# Substitutions in an antibody Fv against a gene transfer agent family protein

The target, a gene transfer agent family protein from Hyphomicrobiales: MTAIKSPVHRAFFGDKDYDFSLAPELIDELERLTGCGVGKLCKRFFAGDFGFREVLNIIRLGLIGGGETPKAAASLVAAYGERRPIMETYPLAVAILETLALGKATNTEEEG

The starting Fv, with its heavy chain (HC) and light chain (LC): VH: EVQLQQSGAELVRPGASVKLSCTTSGFPGTHYTIHWVKQRPEQGLEWIGRLLASDGDTKYDPKFQGKATITVDTSSNTAYLHLSSLTSEDTAVYYCDGVLGLGSMSYWGPGTSVTVSS VL: DIVMTQSPSSLTVTTGEKVTMTCKSSQSLYVSFIGINLLTWYQQKPGQSPKLLIYWGSTRYSGVPDRFTGSGSGTDFTLSISGVQAEDLAVYYCQNLRNEPLTFGAGTKLELK

In silico complex, binder last:
């Protein structure tokens, strides 16, 4: 496959599978919301250093980048993320950031 | 808290196939990567391939193309390693390793011994 | 494919000694975006599964004693054990997590006199 695919994490969340992706403008918003550069944010998250709201913002912005409207993304996070145990949402946020950091297009390996 | 459980030892004949399982517990959802690793008796570790549990996406070391197939059943949090056309070279312990955080989190199963014997 | 070369293949030491082993990759494992090296060290004791020891080249996994130190960057990595203890008898493997296939080194076997 020679076409470049956007780095997208696809996963079950709440009621069905969704695409999660952080496009540049969403990275800008994430940095504004967390006060933290995205590289440092990734390293913190992979090391277990995260905030409750940071987890939810990563998921919400990921949904928007995956094609959901801002309203739909906020509703999904409210319904399926906000009141759930952290261990359900934190691993998803980590996976979204892993895809951002070393997605198929950025790490020399194609994912099938 | 996170645990990987693997299926029991297999004694199989050359030419047969075998399907090994790896079930995760204590790790909710499908947001990790399952790696399969082969270790022949008195030998080192060989990476076979990995599966993204979230969407079933796989990659294999070229040496295992055609030999190994990795699948997942997300409803049971179980990944499978299917090995085909077994030979004595396939006699080994096969480990699963659940990985997240670009390697900051790694949880190994106990291994499954496969013995190919005529 | 990234080739991972570990040396020496084996070491025999007495308790209390310092040991050093190396792992060289044929390509850089450094990810500048995050500032980490995607190199993992595992410890495998006889009859057991491998266990995570050091990740990102130099970060000790939770519960790993301070006597284990990972260092290096890019292509050259070192695992040191200060004051080796009997329980450290194992084979130590490094693994590339930067590019698939995620290859392992051949291992360094630590034996005690």
């Amino acid at each position: 496959m020679t076409a470049i695919k956007s780095p997208v994490h696809r996963a079950f969340f709440g009621d069905k599978d969704y695409d999660f992706s952080l496009a540049p403008e969403l990275i800008d918003e994430l940095e504004r919301l967390t006060g933290c550069g995205v590289g440092k944010l990734c390293k913190r998250f992979f090391a277990g250093d995260f905030g409750f709201r940071e987890v939810l913002n990563i998921i919400r912005l990921g949904l928007i980048g995956g094609g959901e409207t801002p309203k739909a993304a906020a509703s999904l996070v409210a319904a399926y993320g906000e009141r759930r145990p952290i261990m359900e949402t934190y691993p998803l946020a980590v996976a979204i950031l892993e895809t951002l950091a070393l997605g198929k297009a950025t790490n020399t390996e194609e994912e099938g | 808290e996170v645990q990987l459980q693997q299926s029991g030892a297999e004694l199989v004949r050359p030419g047969a196939s075998v399907k090994l399982s790896c079930t995760t517990s204590g790790f909710p959802g499908t947001h990790y990567t399952i790696h399969w690793v082969k270790q022949r008796p008195e030998q080192g570790l060989e990476w076979i391939g990995r599966l993204l549990a979230s969407d079933g996406d796989t990659k294999y070391d070229p040496k295992f193309q055609g030999k190994a197939t990795i699948t997942v059943d997300t409803s049971s949090n179980t990944a499978y390693l299917h090995l085909s056309s077994l030979t004595s070279e396939d006699t080994a312990v096969y480990y699963c390793d659940g990985v997240l955080g670009l390697g900051s989190m790694s949880y190994w199963g106990p291994g499954t011994s496969v013995t190919v014997s005529s | 494919d990234i080739v991972m070369t570990q040396s020496p293949s084996s070491l025999t030491v007495t308790t209390g000694e310092k040991v050093t082993m190396t792992c060289k990759s044929s390509q850089s494992l450094y990810v500048s975006f995050i500032g980490i090296n995607l190199l993992t060290w595992y410890q495998q004791k006889p009859g057991q599964s491998p266990k995570l020891l050091i990740y990102w080249g130099s970060t000790r996994y939770s519960g790993v004693p301070d006597r284990f130190t990972g260092s290096g960057s890019g292509t050259d990595f070192t695992l040191s054990i200060s004051g080796v203890q009997a329980e450290d008898l194992a084979v130590y493997y490094c693994q590339n997590l930067r590019n698939e296939p995620l290859t392992f080194g051949a291992g360094t076997k630590l034996e005690l006199k």

The site was largely helical, taking in the target's Val38 to Ala47 and Met87 to Leu102, with a strand at His9 to Ala11 alongside. Numbering runs sequentially along each chain, and residues without an HC or LC label belong to the target. All structures and binding effects here were computed, and only experiments could confirm them.

Each design was compared with its parent, the best design up to that point.

## 1. HC Gly101→Ala

We began with HC Gly101→Ala in CDR-H3, which left predicted affinity essentially unchanged. Alanine kept glycine's backbone hydrogen bond to Glu98 and rested its methyl group against Phe46. There was apparently room for it but little to gain, so the parent stayed.

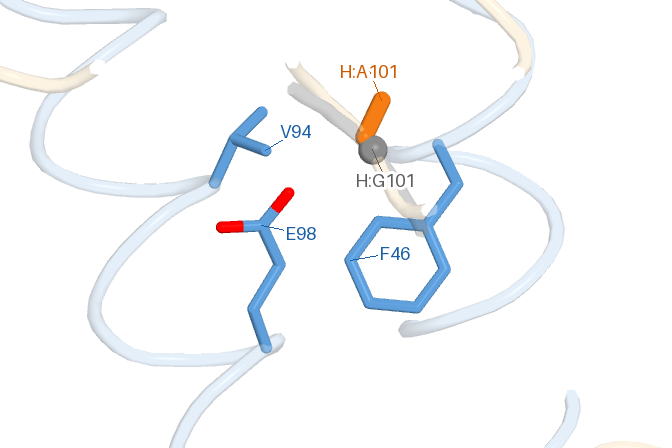
HC Gly101→Ala beside Phe46, Val94 and Glu98, with the old side chain gray, the new one orange and target residues blue. Dashes in these pictures mark polar contacts in a single prediction; the text follows the consensus of the predictions, so the two can differ.

## 2. HC Gly101→Tyr, LC Leu38→Val and LC Asn99→Tyr

With HC Gly101→Tyr, LC Leu38→Val and LC Asn99→Tyr, the modelled interface deteriorated sharply. No reliable binding arrangement emerged. Tyrosine may have crowded the space near Glu98, while valine shortened a CDR-L1 side chain that had reached the target's Leu102. The CDR-L3 asparagine had made no lasting contact.

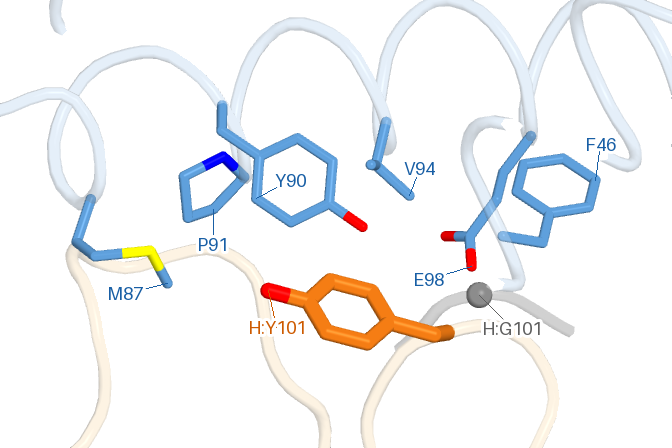
HC Gly101→Tyr with Phe46, Tyr90, Val94 and Glu98.

## 3. HC Ser104→Arg

HC Ser104→Arg, in CDR-H3, was expected to reduce affinity. Arginine preserved serine's hydrogen bond to the Phe46 backbone and added packing against Phe46 and Ala47, while LC Ile34 lost touch with Lys43. The contacts offered no clear explanation, and the substitution was set aside.

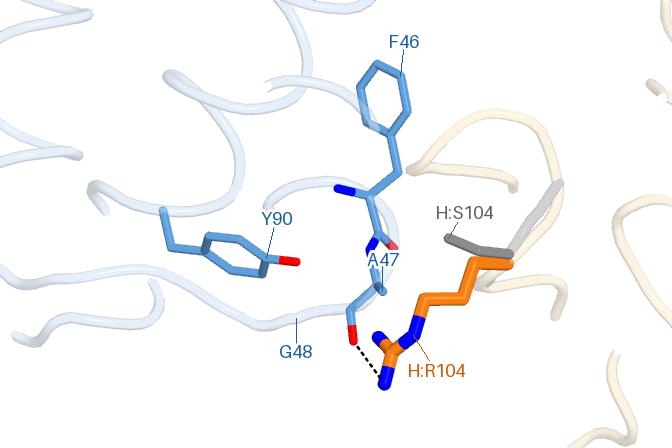
HC Ser104→Arg with Phe46, Ala47 and Tyr90.

## 4. HC Leu52→Trp

HC Leu52→Trp, in CDR-H2, was expected to enhance affinity. Leucine had made no consistent contact, whereas tryptophan lay against His9, Ala95 and Lys104. Its broad ring probably filled space between the target's strand and helix that leucine could not span. This design became the parent.

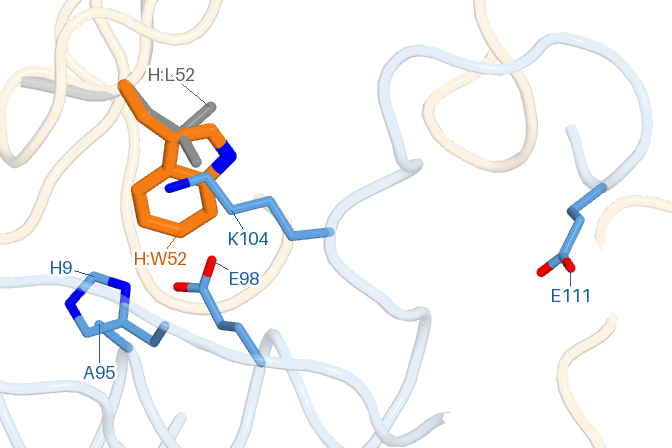
HC Leu52→Trp among His9, Ala95, Glu98 and Lys104.

## 5. HC Lys59→Asn, HC Gly101→Ala and HC Leu102→Gly

For HC Lys59→Asn, HC Gly101→Ala and HC Leu102→Gly together, the predicted effect was negative. Glycine retained a backbone hydrogen bond to Glu98 but gave up leucine's packing on Phe46, Glu98 and the target's Leu102. In CDR-H2, asparagine traded lysine's hydrogen bond to the Thr106 backbone for contact with Ala105. Either could have mattered, since HC Ala101 alone had been neutral.

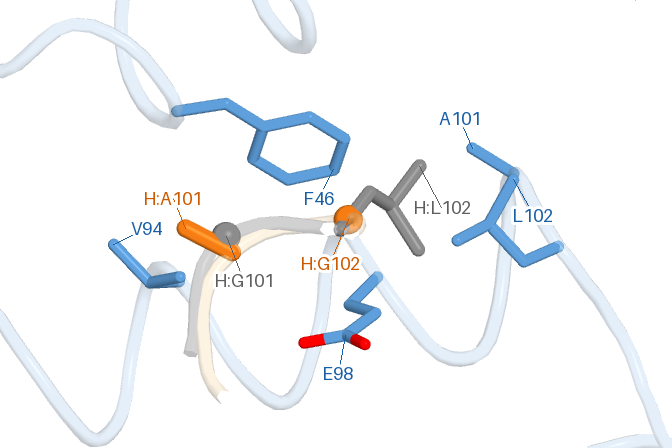
HC Leu102→Gly and HC Gly101→Ala with Phe46, Glu98 and the target's Leu102.

## 6. HC Pro28→Val, HC Gly101→Gln and LC Ile36→Gln

The design carrying HC Pro28→Val, HC Gly101→Gln and LC Ile36→Gln was expected to be a much weaker binder. In CDR-H1, valine kept Glu88 but lost Met87, and in CDR-L1, glutamine no longer packed against Lys43. HC Gln101 touched Val94, but the backbone bond to Glu98 disappeared, as did contacts from HC Leu100 and HC Ser104. That pattern suggested a displaced CDR-H3.

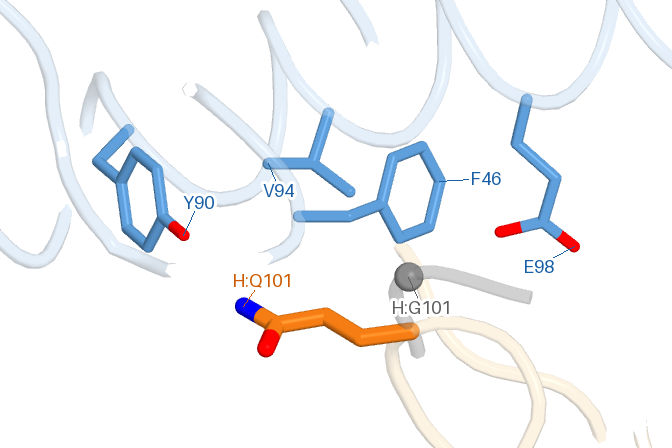
HC Gly101→Gln with Phe46, Tyr90, Val94 and Glu98.

## 7. HC Leu100→Gly, HC Ser104→Pro and LC Trp56→Phe

Combining HC Leu100→Gly, HC Ser104→Pro and LC Trp56→Phe had a strongly negative predicted effect. The Fv could not be placed with confidence. Glycine removed the CDR-H3 side chain covering Pro91 and Val94, proline removed the hydroxyl near the Phe46 backbone, and phenylalanine shrank the CDR-L2 ring that had met Lys43 and Phe46. Their separate costs remained unknown.

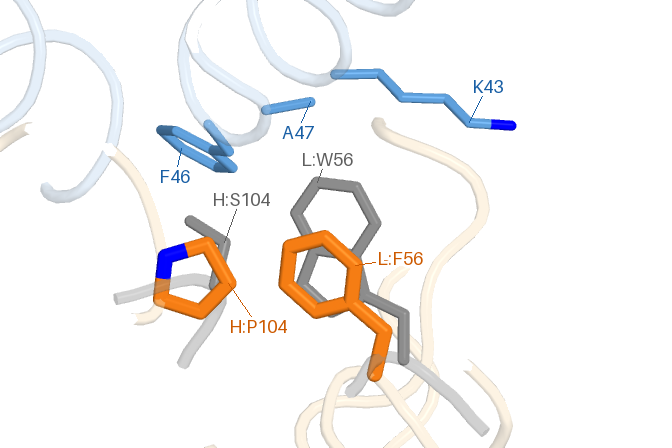
LC Trp56→Phe and HC Ser104→Pro near Lys43, Phe46 and Ala47.

## 8. HC Ser54→Gly, LC Gly35→Leu and LC Leu38→Tyr

After HC Ser54→Gly, LC Gly35→Leu and LC Leu38→Tyr, the modelled interface deteriorated severely, leaving the binding mode uncertain. The CDR-H2 serine had hydrogen-bonded to the Arg10 backbone and touched Ala11. Losing it may have loosened that edge, while the bulkier CDR-L1 residues may have crowded Lys43 and the target's Leu102.

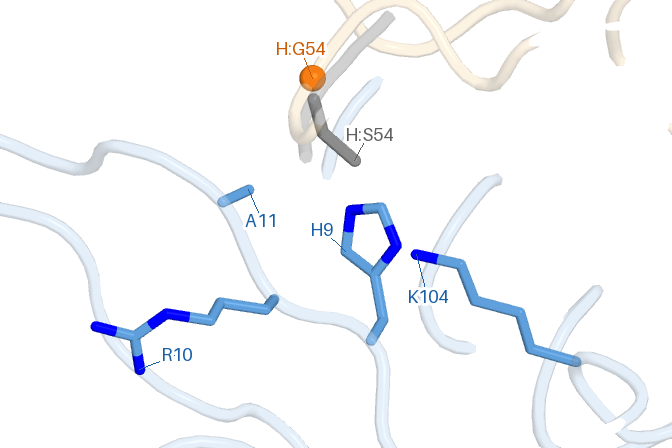
HC Ser54→Gly, overlaid on the parent's pose, with His9, Arg10 and Ala11.

## 9. HC Asp57→Tyr and HC Leu100→Ile

HC Asp57→Tyr with HC Leu100→Ile was expected to give a weaker binder. The CDR-H2 tyrosine met Lys104, as aspartate had, but nearby HC Trp52 lost His9 and Ala95. Isoleucine only grazed Val94 and Glu98, where leucine had sat against Pro91 and Val94. Branching closer to the backbone may have shortened its reach.

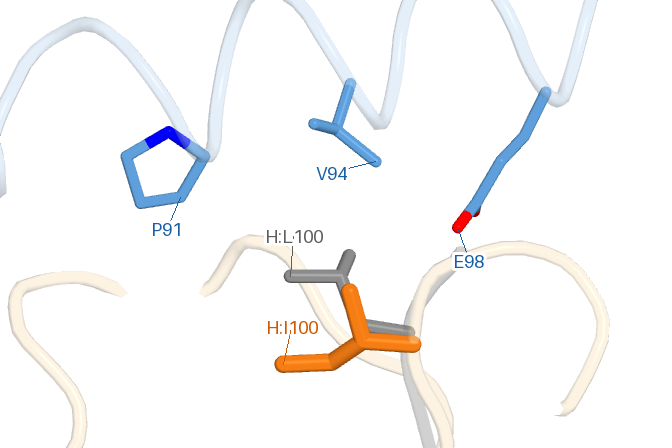
HC Leu100→Ile with Pro91, Val94 and Glu98.

## 10. HC unchanged, LC Leu38→Ile

LC Leu38→Ile made little difference to predicted affinity. Leucine's packing against the target's Leu102 dwindled to a glancing contact, suggesting that a close fit here was not essential. The parent was retained.

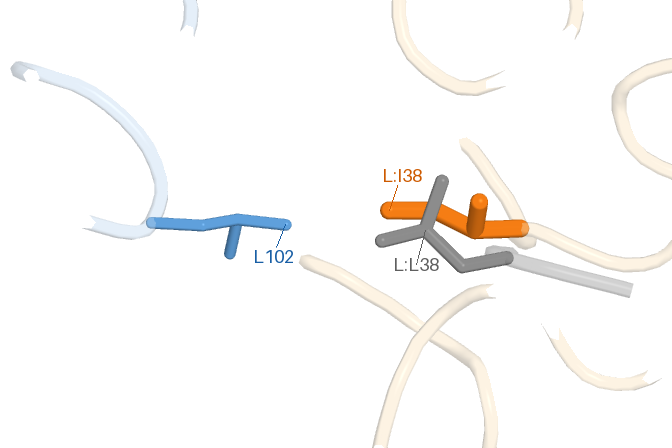
LC Leu38→Ile beside the target's Leu102.

## 11. HC Gly101→Thr

HC Gly101→Thr alone was expected to reduce affinity greatly. No trustworthy complex was obtained. Glycine had brought its backbone close to Glu98, and alanine had been tolerated, so the branched threonine probably exceeded the available space or strained the loop.

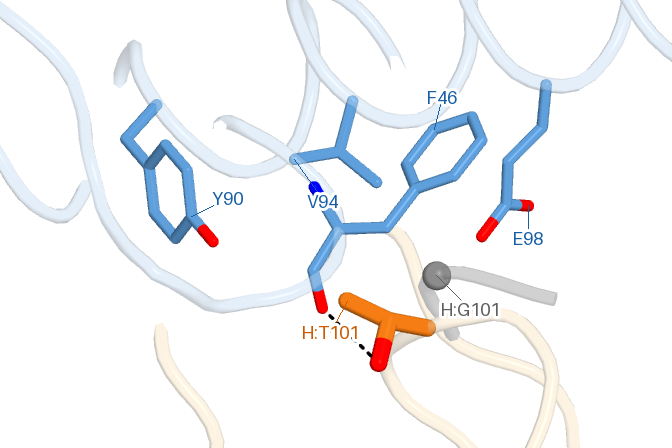
HC Gly101→Thr with Phe46, Tyr90, Val94 and Glu98.

## 12. HC Leu100→Phe and HC Leu102→Ala

With HC Leu100→Phe and HC Leu102→Ala, the modelled interface improved. Phenylalanine kept Pro91 and Val94 and extended to Tyr90, a hydrophobic patch well suited to a flat ring. Alanine surrendered some packing but still touched Phe46 and bonded to Glu98 through its backbone, although HC Gly101 lost its own bond there. Neither substitution was tested alone, and both passed into the new parent.

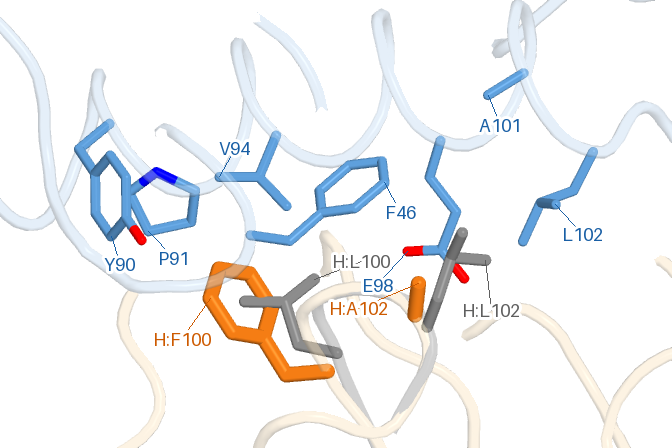
HC Leu100→Phe and HC Leu102→Ala with Phe46, Tyr90, Pro91, Val94 and Glu98.

## 13. HC Gly101→Ala, HC Ser104→Arg and LC Gly35→Asp

The predicted effect of HC Gly101→Ala, HC Ser104→Arg and LC Gly35→Asp was positive. In CDR-L1, where glycine had only brushed Lys43, aspartate formed a salt bridge and a backbone hydrogen bond with it. Alanine settled against Phe46. Arginine made the contacts seen in design 3 and now also hydrogen-bonded to Tyr90.

The charge pair may have driven the gain, or the altered CDR-H3 may have suited arginine better. All three substitutions were carried forward.

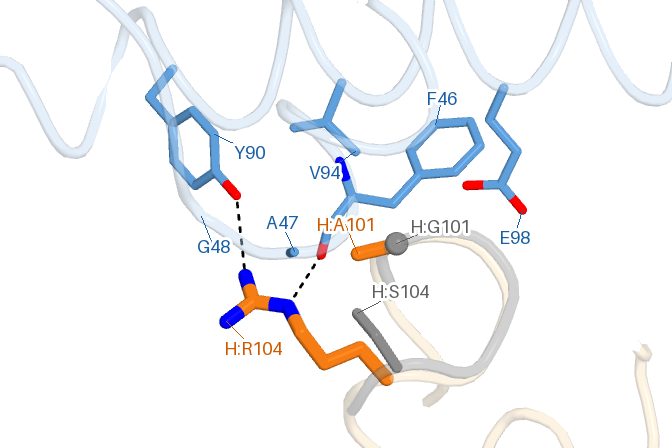
HC Ser104→Arg and HC Gly101→Ala with Phe46, Ala47, Tyr90 and Val94.

## 14. HC Ala101→Asn, LC Ile34→Met and LC Asn99→Arg

HC Ala101→Asn, LC Ile34→Met and LC Asn99→Arg were expected to produce a far weaker binder. Asparagine added hydrogen bonds to Tyr90 and the Phe46 backbone. The CDR-L1 methionine spread beyond Cys42 to Gly39, Phe46 and the target's Ala101, while arginine found no steady partner. However, HC Phe100 lost Tyr90, Pro91 and Val94, possibly displaced by its enlarged neighbour, and that loss may have outweighed the additions.

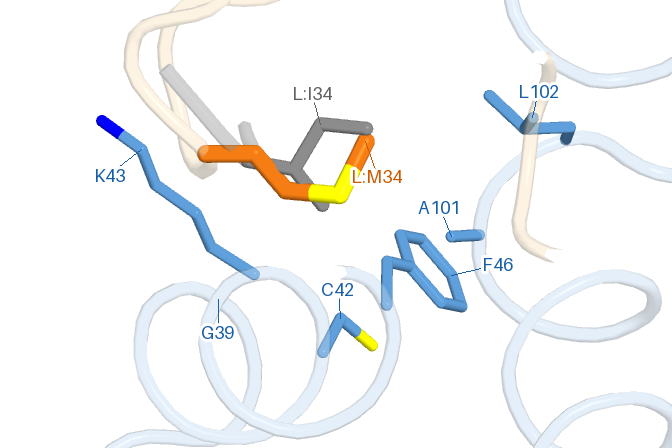
LC Ile34→Met with Gly39, Cys42, Phe46 and the target's Ala101.

## 15. HC unchanged, LC Asn99→Ser

LC Asn99→Ser was predicted to be about neutral. Neither residue engaged the target consistently from this CDR-L3 position, which plausibly explained the indifference. The parent stayed.

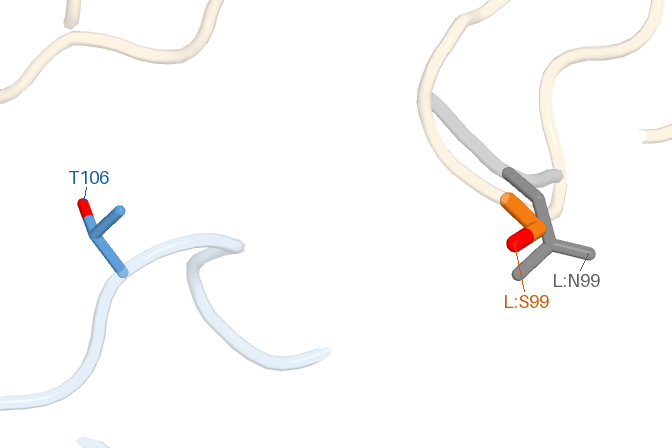
LC Asn99→Ser near Thr106.

## 16. HC His31→Phe and HC Phe100→Val

Pairing HC His31→Phe with HC Phe100→Val was expected to reduce affinity substantially. The CDR-H1 phenylalanine kept Pro91, Leu92 and Ala95 and gained Ala11, but could not reproduce histidine's hydrogen bond to His9. Valine fell short of the patch at Tyr90, Pro91 and Val94, and HC Arg104 lost its Tyr90 bond and Phe46 packing. Both polar and hydrophobic losses probably contributed.

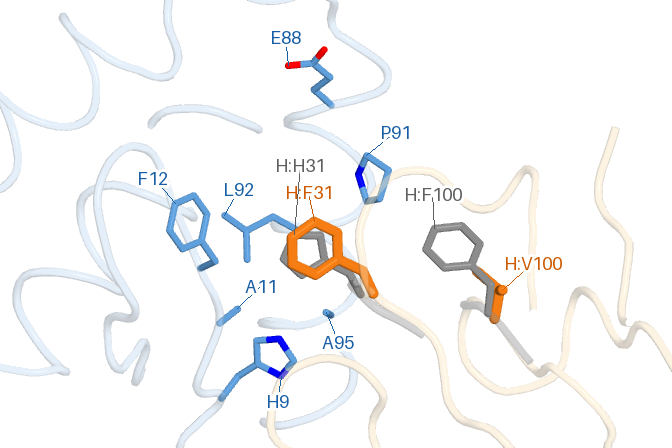
HC His31→Phe and HC Phe100→Val with His9, Ala11, Pro91, Leu92 and Ala95.

## What the predictions favored

Design 13 was the best overall, with a confidently modelled interface, and was expected to be a much stronger binder than the starting Fv. It carried HC Leu52→Trp, HC Leu100→Phe, HC Gly101→Ala, HC Leu102→Ala, HC Ser104→Arg and LC Gly35→Asp.

Its sequence: VH: EVQLQQSGAELVRPGASVKLSCTTSGFPGTHYTIHWVKQRPEQGLEWIGRLWASDGDTKYDPKFQGKATITVDTSSNTAYLHLSSLTSEDTAVYYCDGVFAAGRMSYWGPGTSVTVSS VL: DIVMTQSPSSLTVTTGEKVTMTCKSSQSLYVSFIDINLLTWYQQKPGQSPKLLIYWGSTRYSGVPDRFTGSGSGTDFTLSISGVQAEDLAVYYCQNLRNEPLTFGAGTKLELK

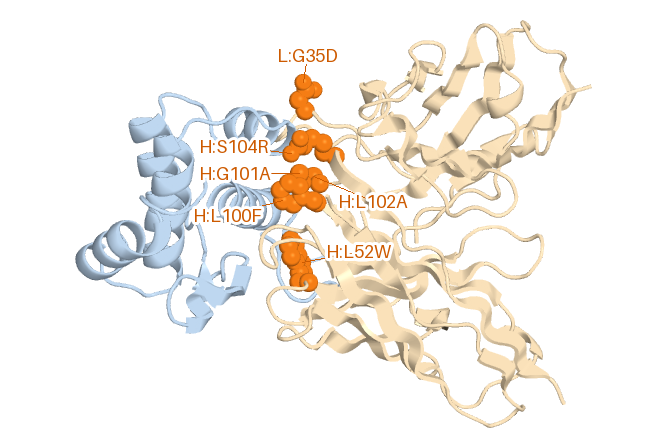
The final complex, with the target pale blue, the binder pale orange and side chains that differ from the start as orange spheres.

The predictions favored aromatic side chains at HC 52, against His9 and Ala95, and at HC 100, over Tyr90, Pro91 and Val94. Only the tryptophan's benefit was isolated. Between Phe46 and Glu98 they favored a compact loop, with glycine or alanine at HC 101 and a backbone hydrogen bond to Glu98, which HC Ala102 supplied.

Around this core, the best design paired LC Asp35 with Lys43, HC His31 with His9 and HC Ser54 with the Arg10 backbone. Arginine at HC 104 was favored only in a combination where it also reached Tyr90. Hydrophobic LC Phe33, LC Ile36 and LC Trp56 covered the helix from Val38 to Ala47, while LC 38 and LC 99 accepted conservative substitutions.

The predictions argued against anything larger than alanine at HC 101, against glycine, valine or isoleucine at HC 100 in the combinations tried, and against adding contacts at the expense of the packing on Pro91 and Val94.